Designing a minibinder for a DUF1491 family protein

The target is a DUF1491 family protein from Hyphomicrobiales: MRLKAGIFVSALTRRVFGDGGMAVVEKHGSEEAGAIFVRIRHRDGTESLAAPAPQTAFDIDHPDGRLFELRRSRVPESEISEILAREVRFDLDIWVVEIETDSPETYLDFSEN

The starting binder is: SESKAMAFVTEVAKAFNVPEEEYDSLYDKFLDNILEMLKDFLPEEEYKKFGGNGEKAFEYLLEQSKKSEIYRRMLKFLVRVLFRPYFNQ

Folding the sequences together gives this model.
Amino acid sequence: MRLKAGIFVSALTRRVFGDGGMAVVEKHGSEEAGAIFVRIRHRDGTESLAAPAPQTAFDIDHPDGRLFELRRSRVPESEISEILAREVRFDLDIWVVEIETDSPETYLDFSEN
Amino acid sequence: SESKAMAFVTEVAKAFNVPEEEYDSLYDKFLDNILEMLKDFLPEEEYKKFGGNGEKAFEYLLEQSKKSEIYRRMLKFLVRVLFRPYFNQ
């Protein structure tokens, strides 16, 4: 069982703030089960996008039950904005959270098989 | 009778040529974003002093930003995220 989406997002933002970074909820989603997309702002002004990765039975033992995949890495922000606009049109319940970091693996679990 | 947060949002929105019919929704989102950020940044006992009042939270954030770099960065970050849809669209 994984954390409710709103609790996951709050825990994420608190961890980023605790390290001296910035975090904000760009778009609020469903508190219970909204998919979570993370816009990652890098120091050089480029952005990356962490999108939900497929969950498998073997992945349910992750601490918070959520895996991400890096759909884009260090691209112009407009490219991330276009992707997120499509995701929001597809599903109004998704969360969009922006965090400021060059090391997103500190905060997010990325699938790599 | 004048909201400091609305005046602030309106000034920035004019600089981005935002249609006036969108000002109220931007204002509401700005206050919500401030409350959410401060809820996760401040100790609970400090956050509760706002009583869920976004205008009080904005006045706090604005005052702190005049004397604290971390709060200044928070304000700039909030503004950038709020107005991102208008950057090149």
């Amino acid at each position: 069982m994984r954390l409710k989406a709103g609790i996951f997002v709050s825990a994420l933002t608190r961890r980023v703030f605790g390290d001296g970074g910035m975090a904000v909820v760009e778009k609020h989603g469903s508190e219970e089960a909204g998919a979570i997309f993370v816009r990652i702002r890098h120091r050089d002004g480029t952005e990356s996008l962490a999108a939900p990765a497929p969950q498998t039975a073997f992945d349910i033992d992750h601490p918070d039950g959520r895996l991400f995949e890096l759909r884009r890495s260090r691209v112009p922000e407009s490219e991330i904005s276009e992707i997120l606009a499509r995701e929001v049109r597809f599903d109004l319940d998704i969360w969009v959270v922006e965090i400021e970091t060059d090391s997103p693996e500190t905060y997010l679990d990325f699938s790599e098989n | 009778s004048e909201s400091k947060a609305m005046a602030f949002v309106t000034e920035v929105a004019k600089a981005f040529n935002v249609p006036e019919e969108e000002y109220d929704s931007l204002y509401d989102k700005f206050l919500d974003n401030i409350l959410e950020m401060l809820k996760d940044f401040l100790p609970e006992e400090e956050y509760k002093k706002f009583g869920g009042n976004g205008e009080k939270a904005f006045e706090y954030l604005l005052e702190q930003s005049k004397k604290s770099e971390i709060y200044r960065r928070m304000l700039k970050f909030l503004v950038r995220v709020l107005f991102r849809p208008y950057f090149n669209q």

Nothing here is measured: the structures and the effects on binding are all computed predictions.

1. The first design makes the swap D40Q in the binder's helix 2, and predicted binding is a step back from the start. D40 hydrogen bonds to the target's S10 and T13, forms a salt bridge with R14 and rests against F17. Glutamine, longer and uncharged, holds on to just S10 and F17. The starting binder remains the template, the best design so far, on which the next is built.

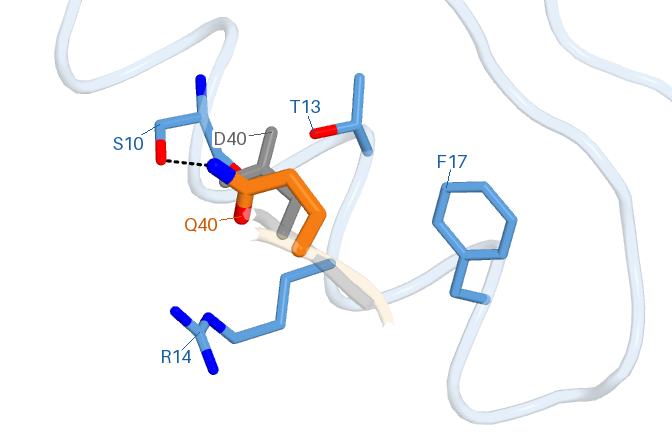
D40Q, with the old side chain in gray, the new one in orange and the target's S10, T13, R14 and F17 in blue. These views use one predicted model apiece and draw its polar contacts as dashes; the text follows the consensus of the predictions, so the two can differ.

2. What N33L in helix 2 produces is tighter predicted binding. Like the asparagine, the leucine only grazes the target's V24 and V25, though it also brushes E26. Elsewhere, binder L78 settles against target V24, and binder F77 and R80 reach target E100. A nonpolar side chain may be a better neighbor for the valines. This design becomes the template.

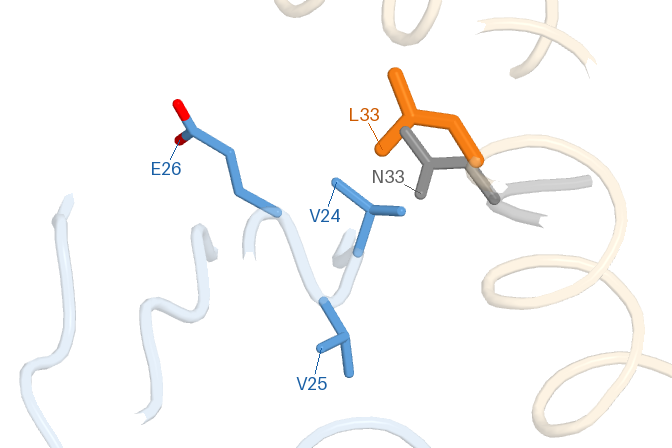
N33L beside the target's V24, V25 and E26.

3. The predicted consequence of D40G is preserved binding. Glycine gives up the hydrogen bonds to target S10 and T13 and the salt bridge to R14, but the backbone of binder L42 now bonds to that arginine. This may compensate in a way the bulkier glutamine does not allow. The template keeps D40.

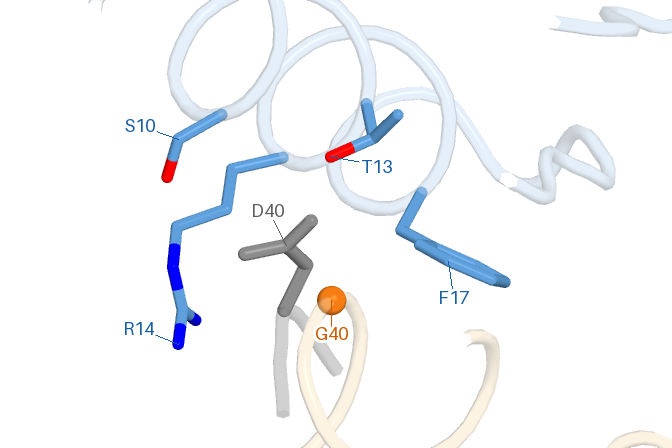
D40G beside the target's S10, T13, R14 and F17.

4. Binding is modelled for E36N with D40G, and the pair helps. In helix 2, E36 simply leans on target V25, whereas N36 also hydrogen bonds to its backbone. G40 makes the same trade as before. Since D40G alone is neutral, the asparagine probably drives the gain, though it may need the glycine nearby. Both swaps join the template.

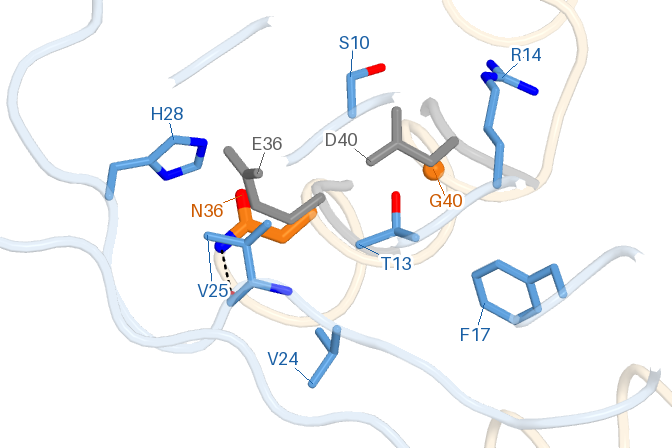
E36N and D40G with the target's T13, R14, F17, V25 and H28.

5. R73M with R80F, both in helix 5, is a large predicted regression from the template. Binder R73 bonds to the backbone of target G20, lies against M22 and pairs with E100, while binder R80 pairs with target E47. The new design cannot be placed on the target with confidence. Losing positive charges opposite acidic residues is a plausible cause, and neither swap is kept.

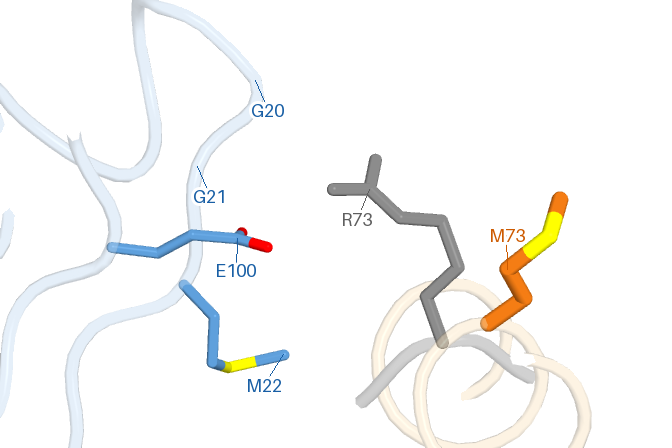
R73M with the target's G20, M22 and E100.

6. Together, L33D and L42H produce much weaker predicted binding. D33 only skims target V25, and H42, in a binder loop, loses the backbone bond to target R14. Binder N36 also lets go of V25. An acid may be unwelcome near the target's valines and E26, but either swap could be responsible. The template stands.

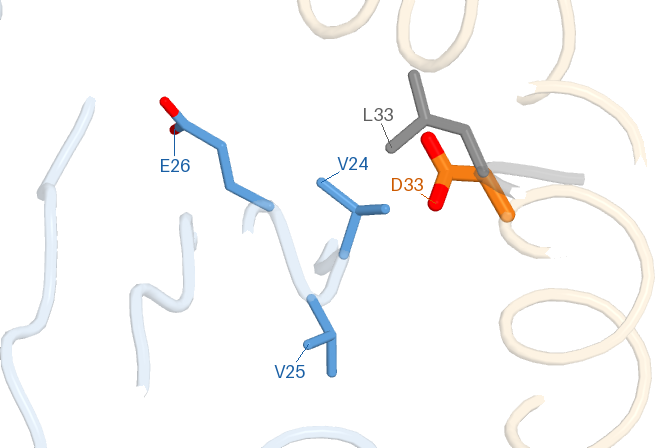
L33D near the target's V24, V25 and E26.

7. The consequence of F41M in helix 2 is greatly weakened binding in the prediction. Both side chains sit against target F17, so the contacts alone do not explain the drop. Perhaps a flexible methionine cannot match the fit of one aromatic ring against another. F41 stays.

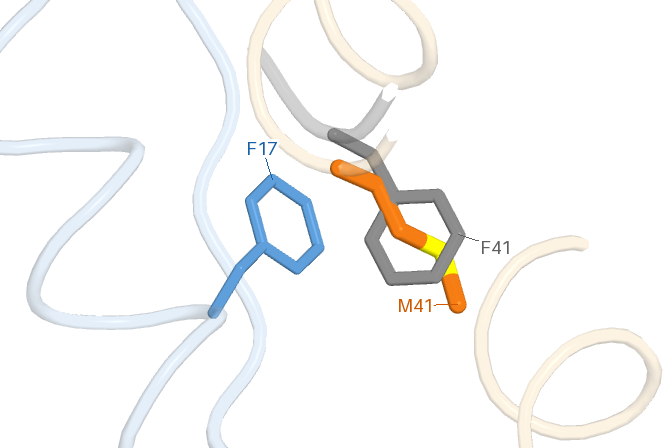
F41M next to the target's F17.

8. Binding is computed for F77M with V81H in helix 5, and they hurt it badly. M77 covers the same target residues as the phenylalanine: M22, A23, V24 and E98. H81 stays against target E26 and adds a hydrogen bond to E98, but binder R84 loses its salt bridge to E26, and binder N36 its backbone bond. The missing ring or crowding by histidine could be to blame. Both swaps are dropped.

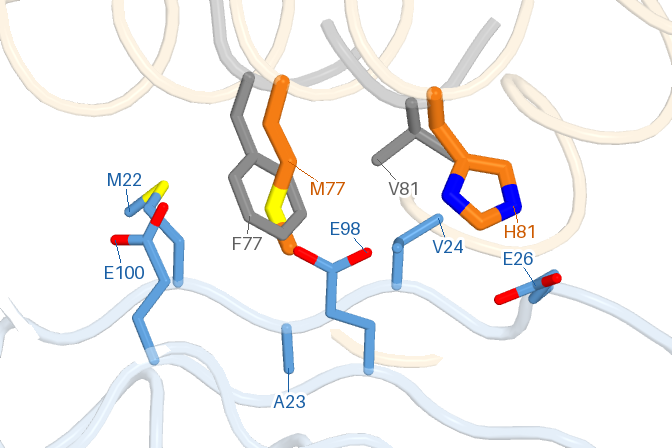
F77M and V81H with the target's M22, A23, V24, E26 and E98.

9. R73L with N88T falls far behind the template in predicted binding. Leucine can make neither the arginine's hydrogen bond to target G20 nor its salt bridge to E100, and it hardly reaches M22. Binder position 88 loses only a faint touch on target E77 and S78, making R73L the likelier cause. The template is unchanged.

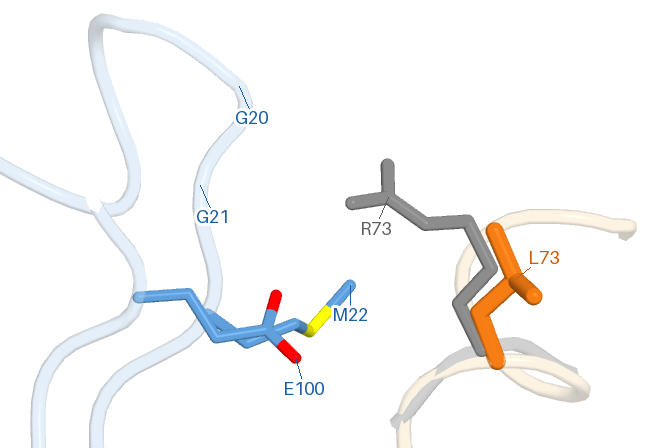
R73L near the target's G20, M22 and E100.

10. What F41L produces is much weaker modelled binding. Leucine still meets target F17, just as methionine does. With both nonpolar replacements faring poorly, the position seems to need the shape or aromatic character of phenylalanine, which the template retains.

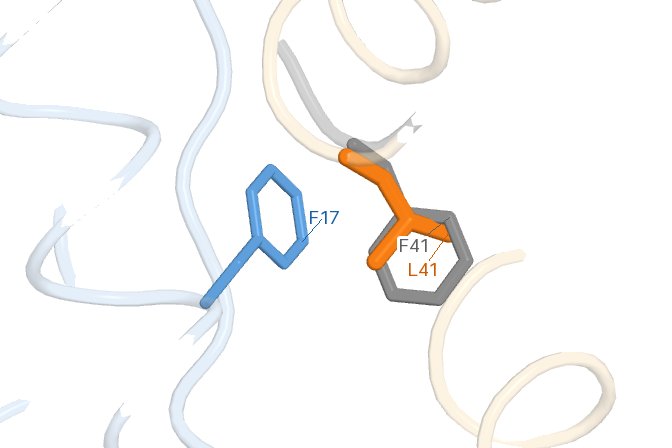
F41L next to the target's F17.

11. The expected result of N36M with L42E is weakened binding. M36 lies against target V25 and H28 but cannot supply the asparagine's hydrogen bond. E42 preserves the bond to target R14, which comes from the binder's main chain. That points tentatively to position 36, and neither swap carries forward.

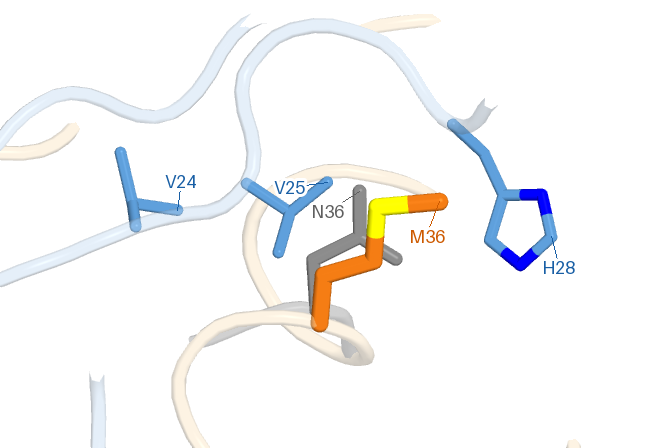
N36M beside the target's V24, V25 and H28.

12. Binding is predicted for F87N, which neither helps nor hurts. On this template, either side chain at this loop position merely brushes target E77, so there is probably little to lose by removing the ring. The template keeps F87.

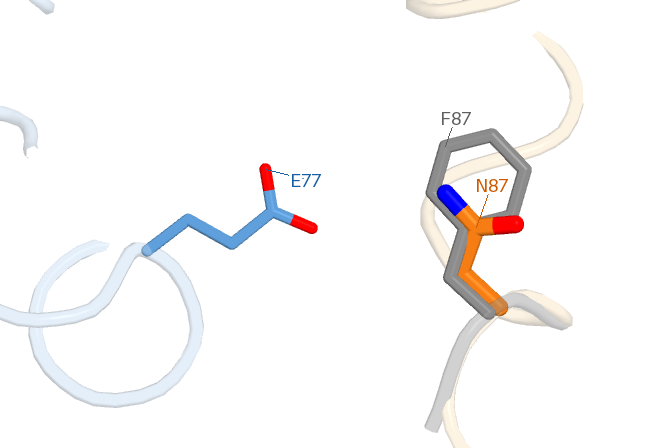
F87N near the target's E77.

13. F41M with R73N is a steep predicted decline from the template. M41 remains against target F17, while the short N73 loses the bonds to target G20 and E100 and most of its contact with M22. F41M is already very costly alone, so the share due to R73N is unclear. Both are set aside.

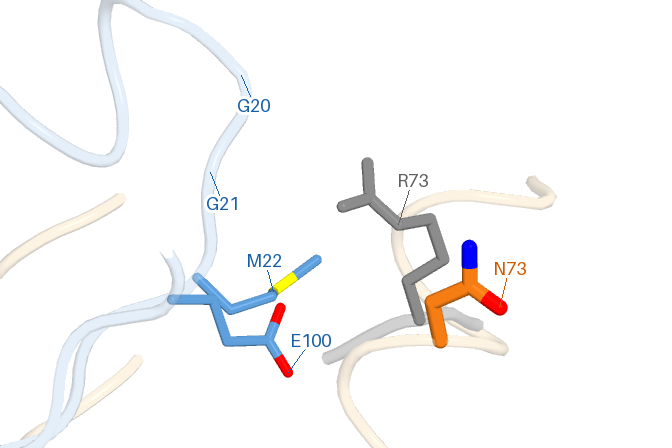
R73N with the target's G20, M22 and E100.

14. In helix 5, L78M and R84P produce far weaker computed binding. Position 78 loses a light touch on target V24. P84 still meets target E77 but gives up the arginine's salt bridges to E26 and E98. Proline also tends to disrupt helices, making it the stronger suspect, although it is not tested alone. The template stays as it is.

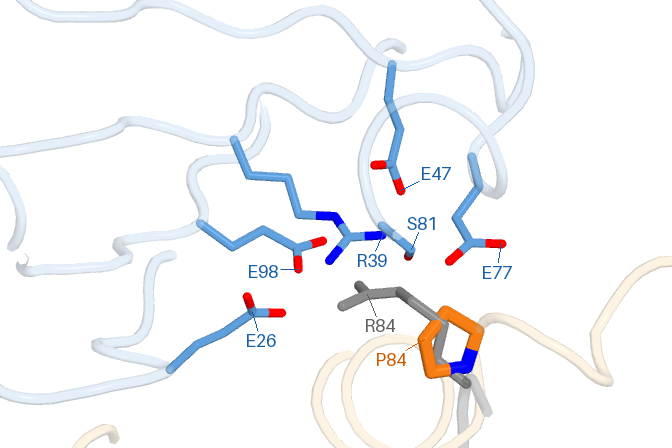
R84P among the target's E26, R39, E47, E77 and E98.

15. The predicted consequence of M37A with L82V is strengthened binding. In helix 2, M37 spans target F17, M22 and V24, while alanine meets only V24. Yet binder L33 now nestles against target V24 and E26, and binder K29 forms a salt bridge with E26. The smaller residue may let the helix seat better. Position 82 in helix 5 makes no lasting target contact either way, but could act indirectly. Both swaps enter the template.

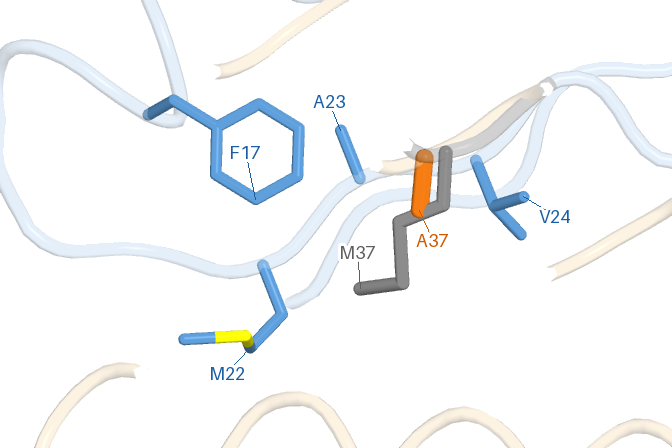
M37A with the target's F17, M22, A23 and V24.

16. Binding is modelled for N36Q with A37M, and it suffers greatly. Glutamine, one carbon longer than asparagine, bonds to target H28 instead of the V25 backbone. The restored methionine lies against target F17 rather than V24, and binder L78 loses V24 as well. Extra length at either position may spoil the fit, so N36 and A37 stay.

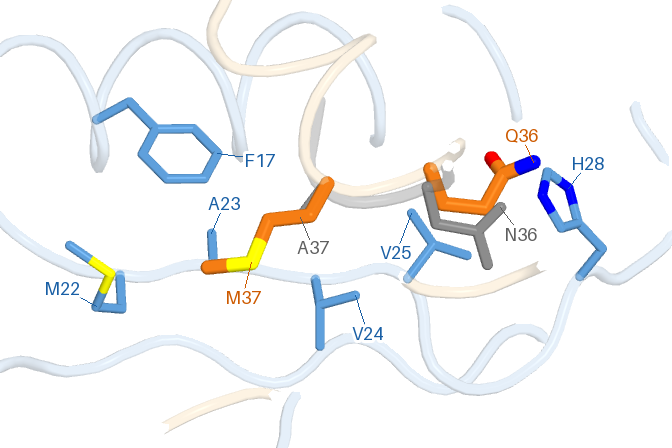
N36Q and A37M with the target's F17, V24, V25 and H28.

17. L33N with R73K is a major predicted setback from the template. N33 keeps target V24 but loses E26, and the salt bridge from binder K29 disappears. K73 retains the positive charge, yet loses the bond to target G20 and scarcely meets M22. Charge alone may not be enough there, though undoing the earlier N33L probably costs something too. Neither swap is kept.

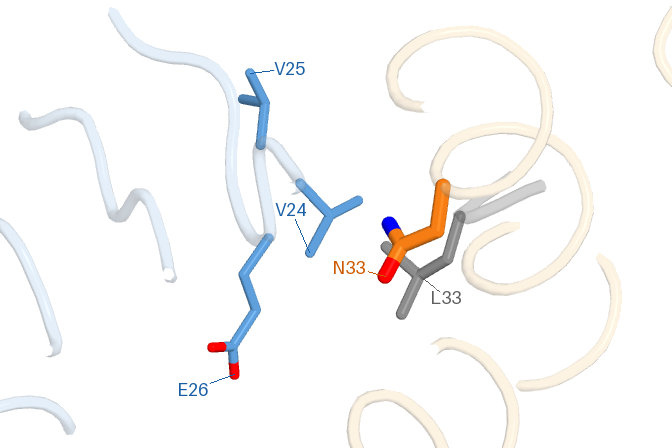
L33N beside the target's V24, V25 and E26.

18. What G40D produces is essentially unaltered predicted binding. Aspartate recovers its hydrogen bonds to target S10 and T13 and its salt bridge to R14. Those gains may be offset by the cost of stripping water from a charged group. The template keeps G40.

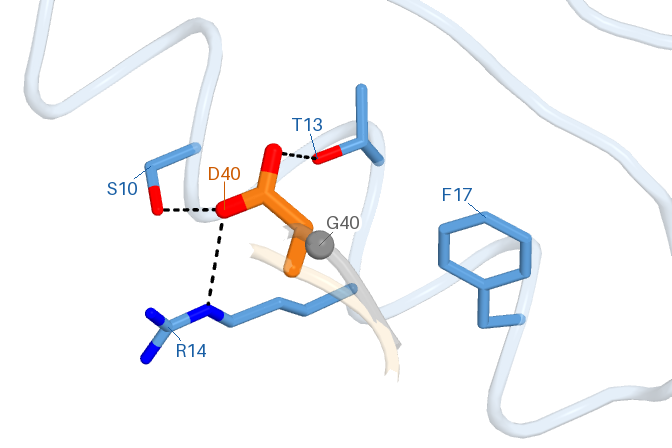
G40D beside the target's S10, T13, R14 and F17.

19. The computed result of F41D with L42R is severely weakened binding. In the template, F41 rests on target F17 and the L42 backbone bonds to target R14; after the swaps, no reliable arrangement of the complex emerges. Trading a ring for an acid probably matters, and the new arginine might also repel R14. Both swaps are discarded.

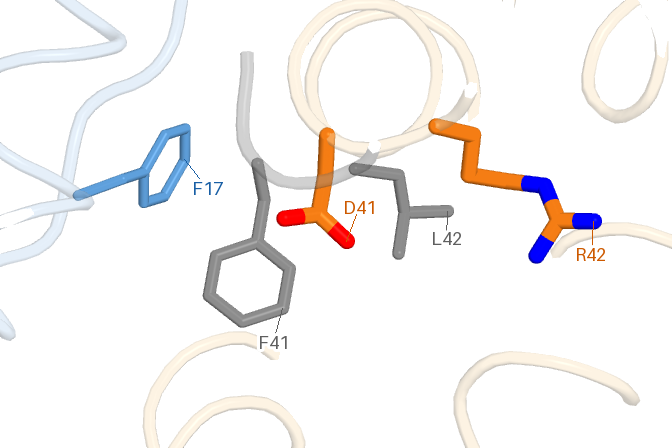
F41D and L42R with the target's F17.

The best overall is design 15, which carries N33L, E36N, M37A, D40G and L82V. It is predicted to bind far better than the start, and its interface is modelled with confidence. Its sequence is: SESKAMAFVTEVAKAFNVPEEEYDSLYDKFLDLILNALKGFLPEEEYKKFGGNGEKAFEYLLEQSKKSEIYRRMLKFLVRVVFRPYFNQ

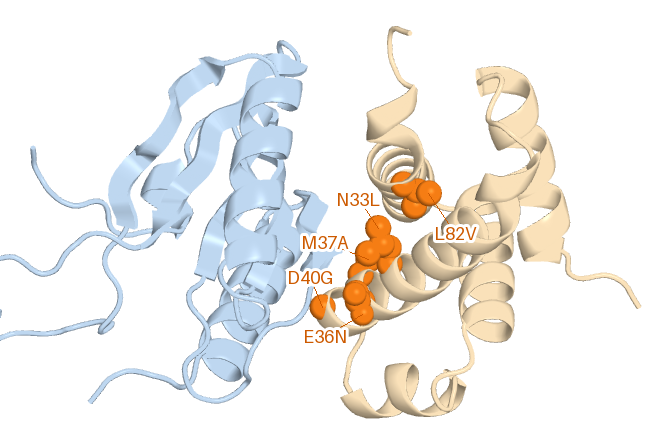
The final complex, with the target in pale blue, the binder in pale orange and side chains that differ from the start as orange spheres.

The predictions favor a binder that covers the target's nonpolar F17 and M22 to V25, with polar bonds around that patch. On binder helix 2, this means phenylalanine at 41 against target F17, leucine at 33 against V24 and E26, and an asparagine at 36 that reaches the V25 backbone. A small alanine at 37 is favored, at least alongside valine at 82, and position 40 accepts glycine or aspartate. At the edges, binder K29 pairs with target E26, and the backbones of binder K39 and L42 hold target R14.

On helix 5, the favored design lays I70, M74, F77 and L78 over the same patch. Binder R73 bonds to the target's G20 backbone, while binder R80 and R84 together face the acidic target residues E26, E47, E77, E98 and E100. Support for these arginines and for F77 comes from paired swaps, so their individual weights are uncertain.

The predictions argue most directly against replacing the ring at binder position 41, and against glutamine at 40. With less certainty, they also discourage a polar or acidic residue at 33, longer side chains at 36 and 37, proline at 84, and removing the helix 5 arginines that face the target.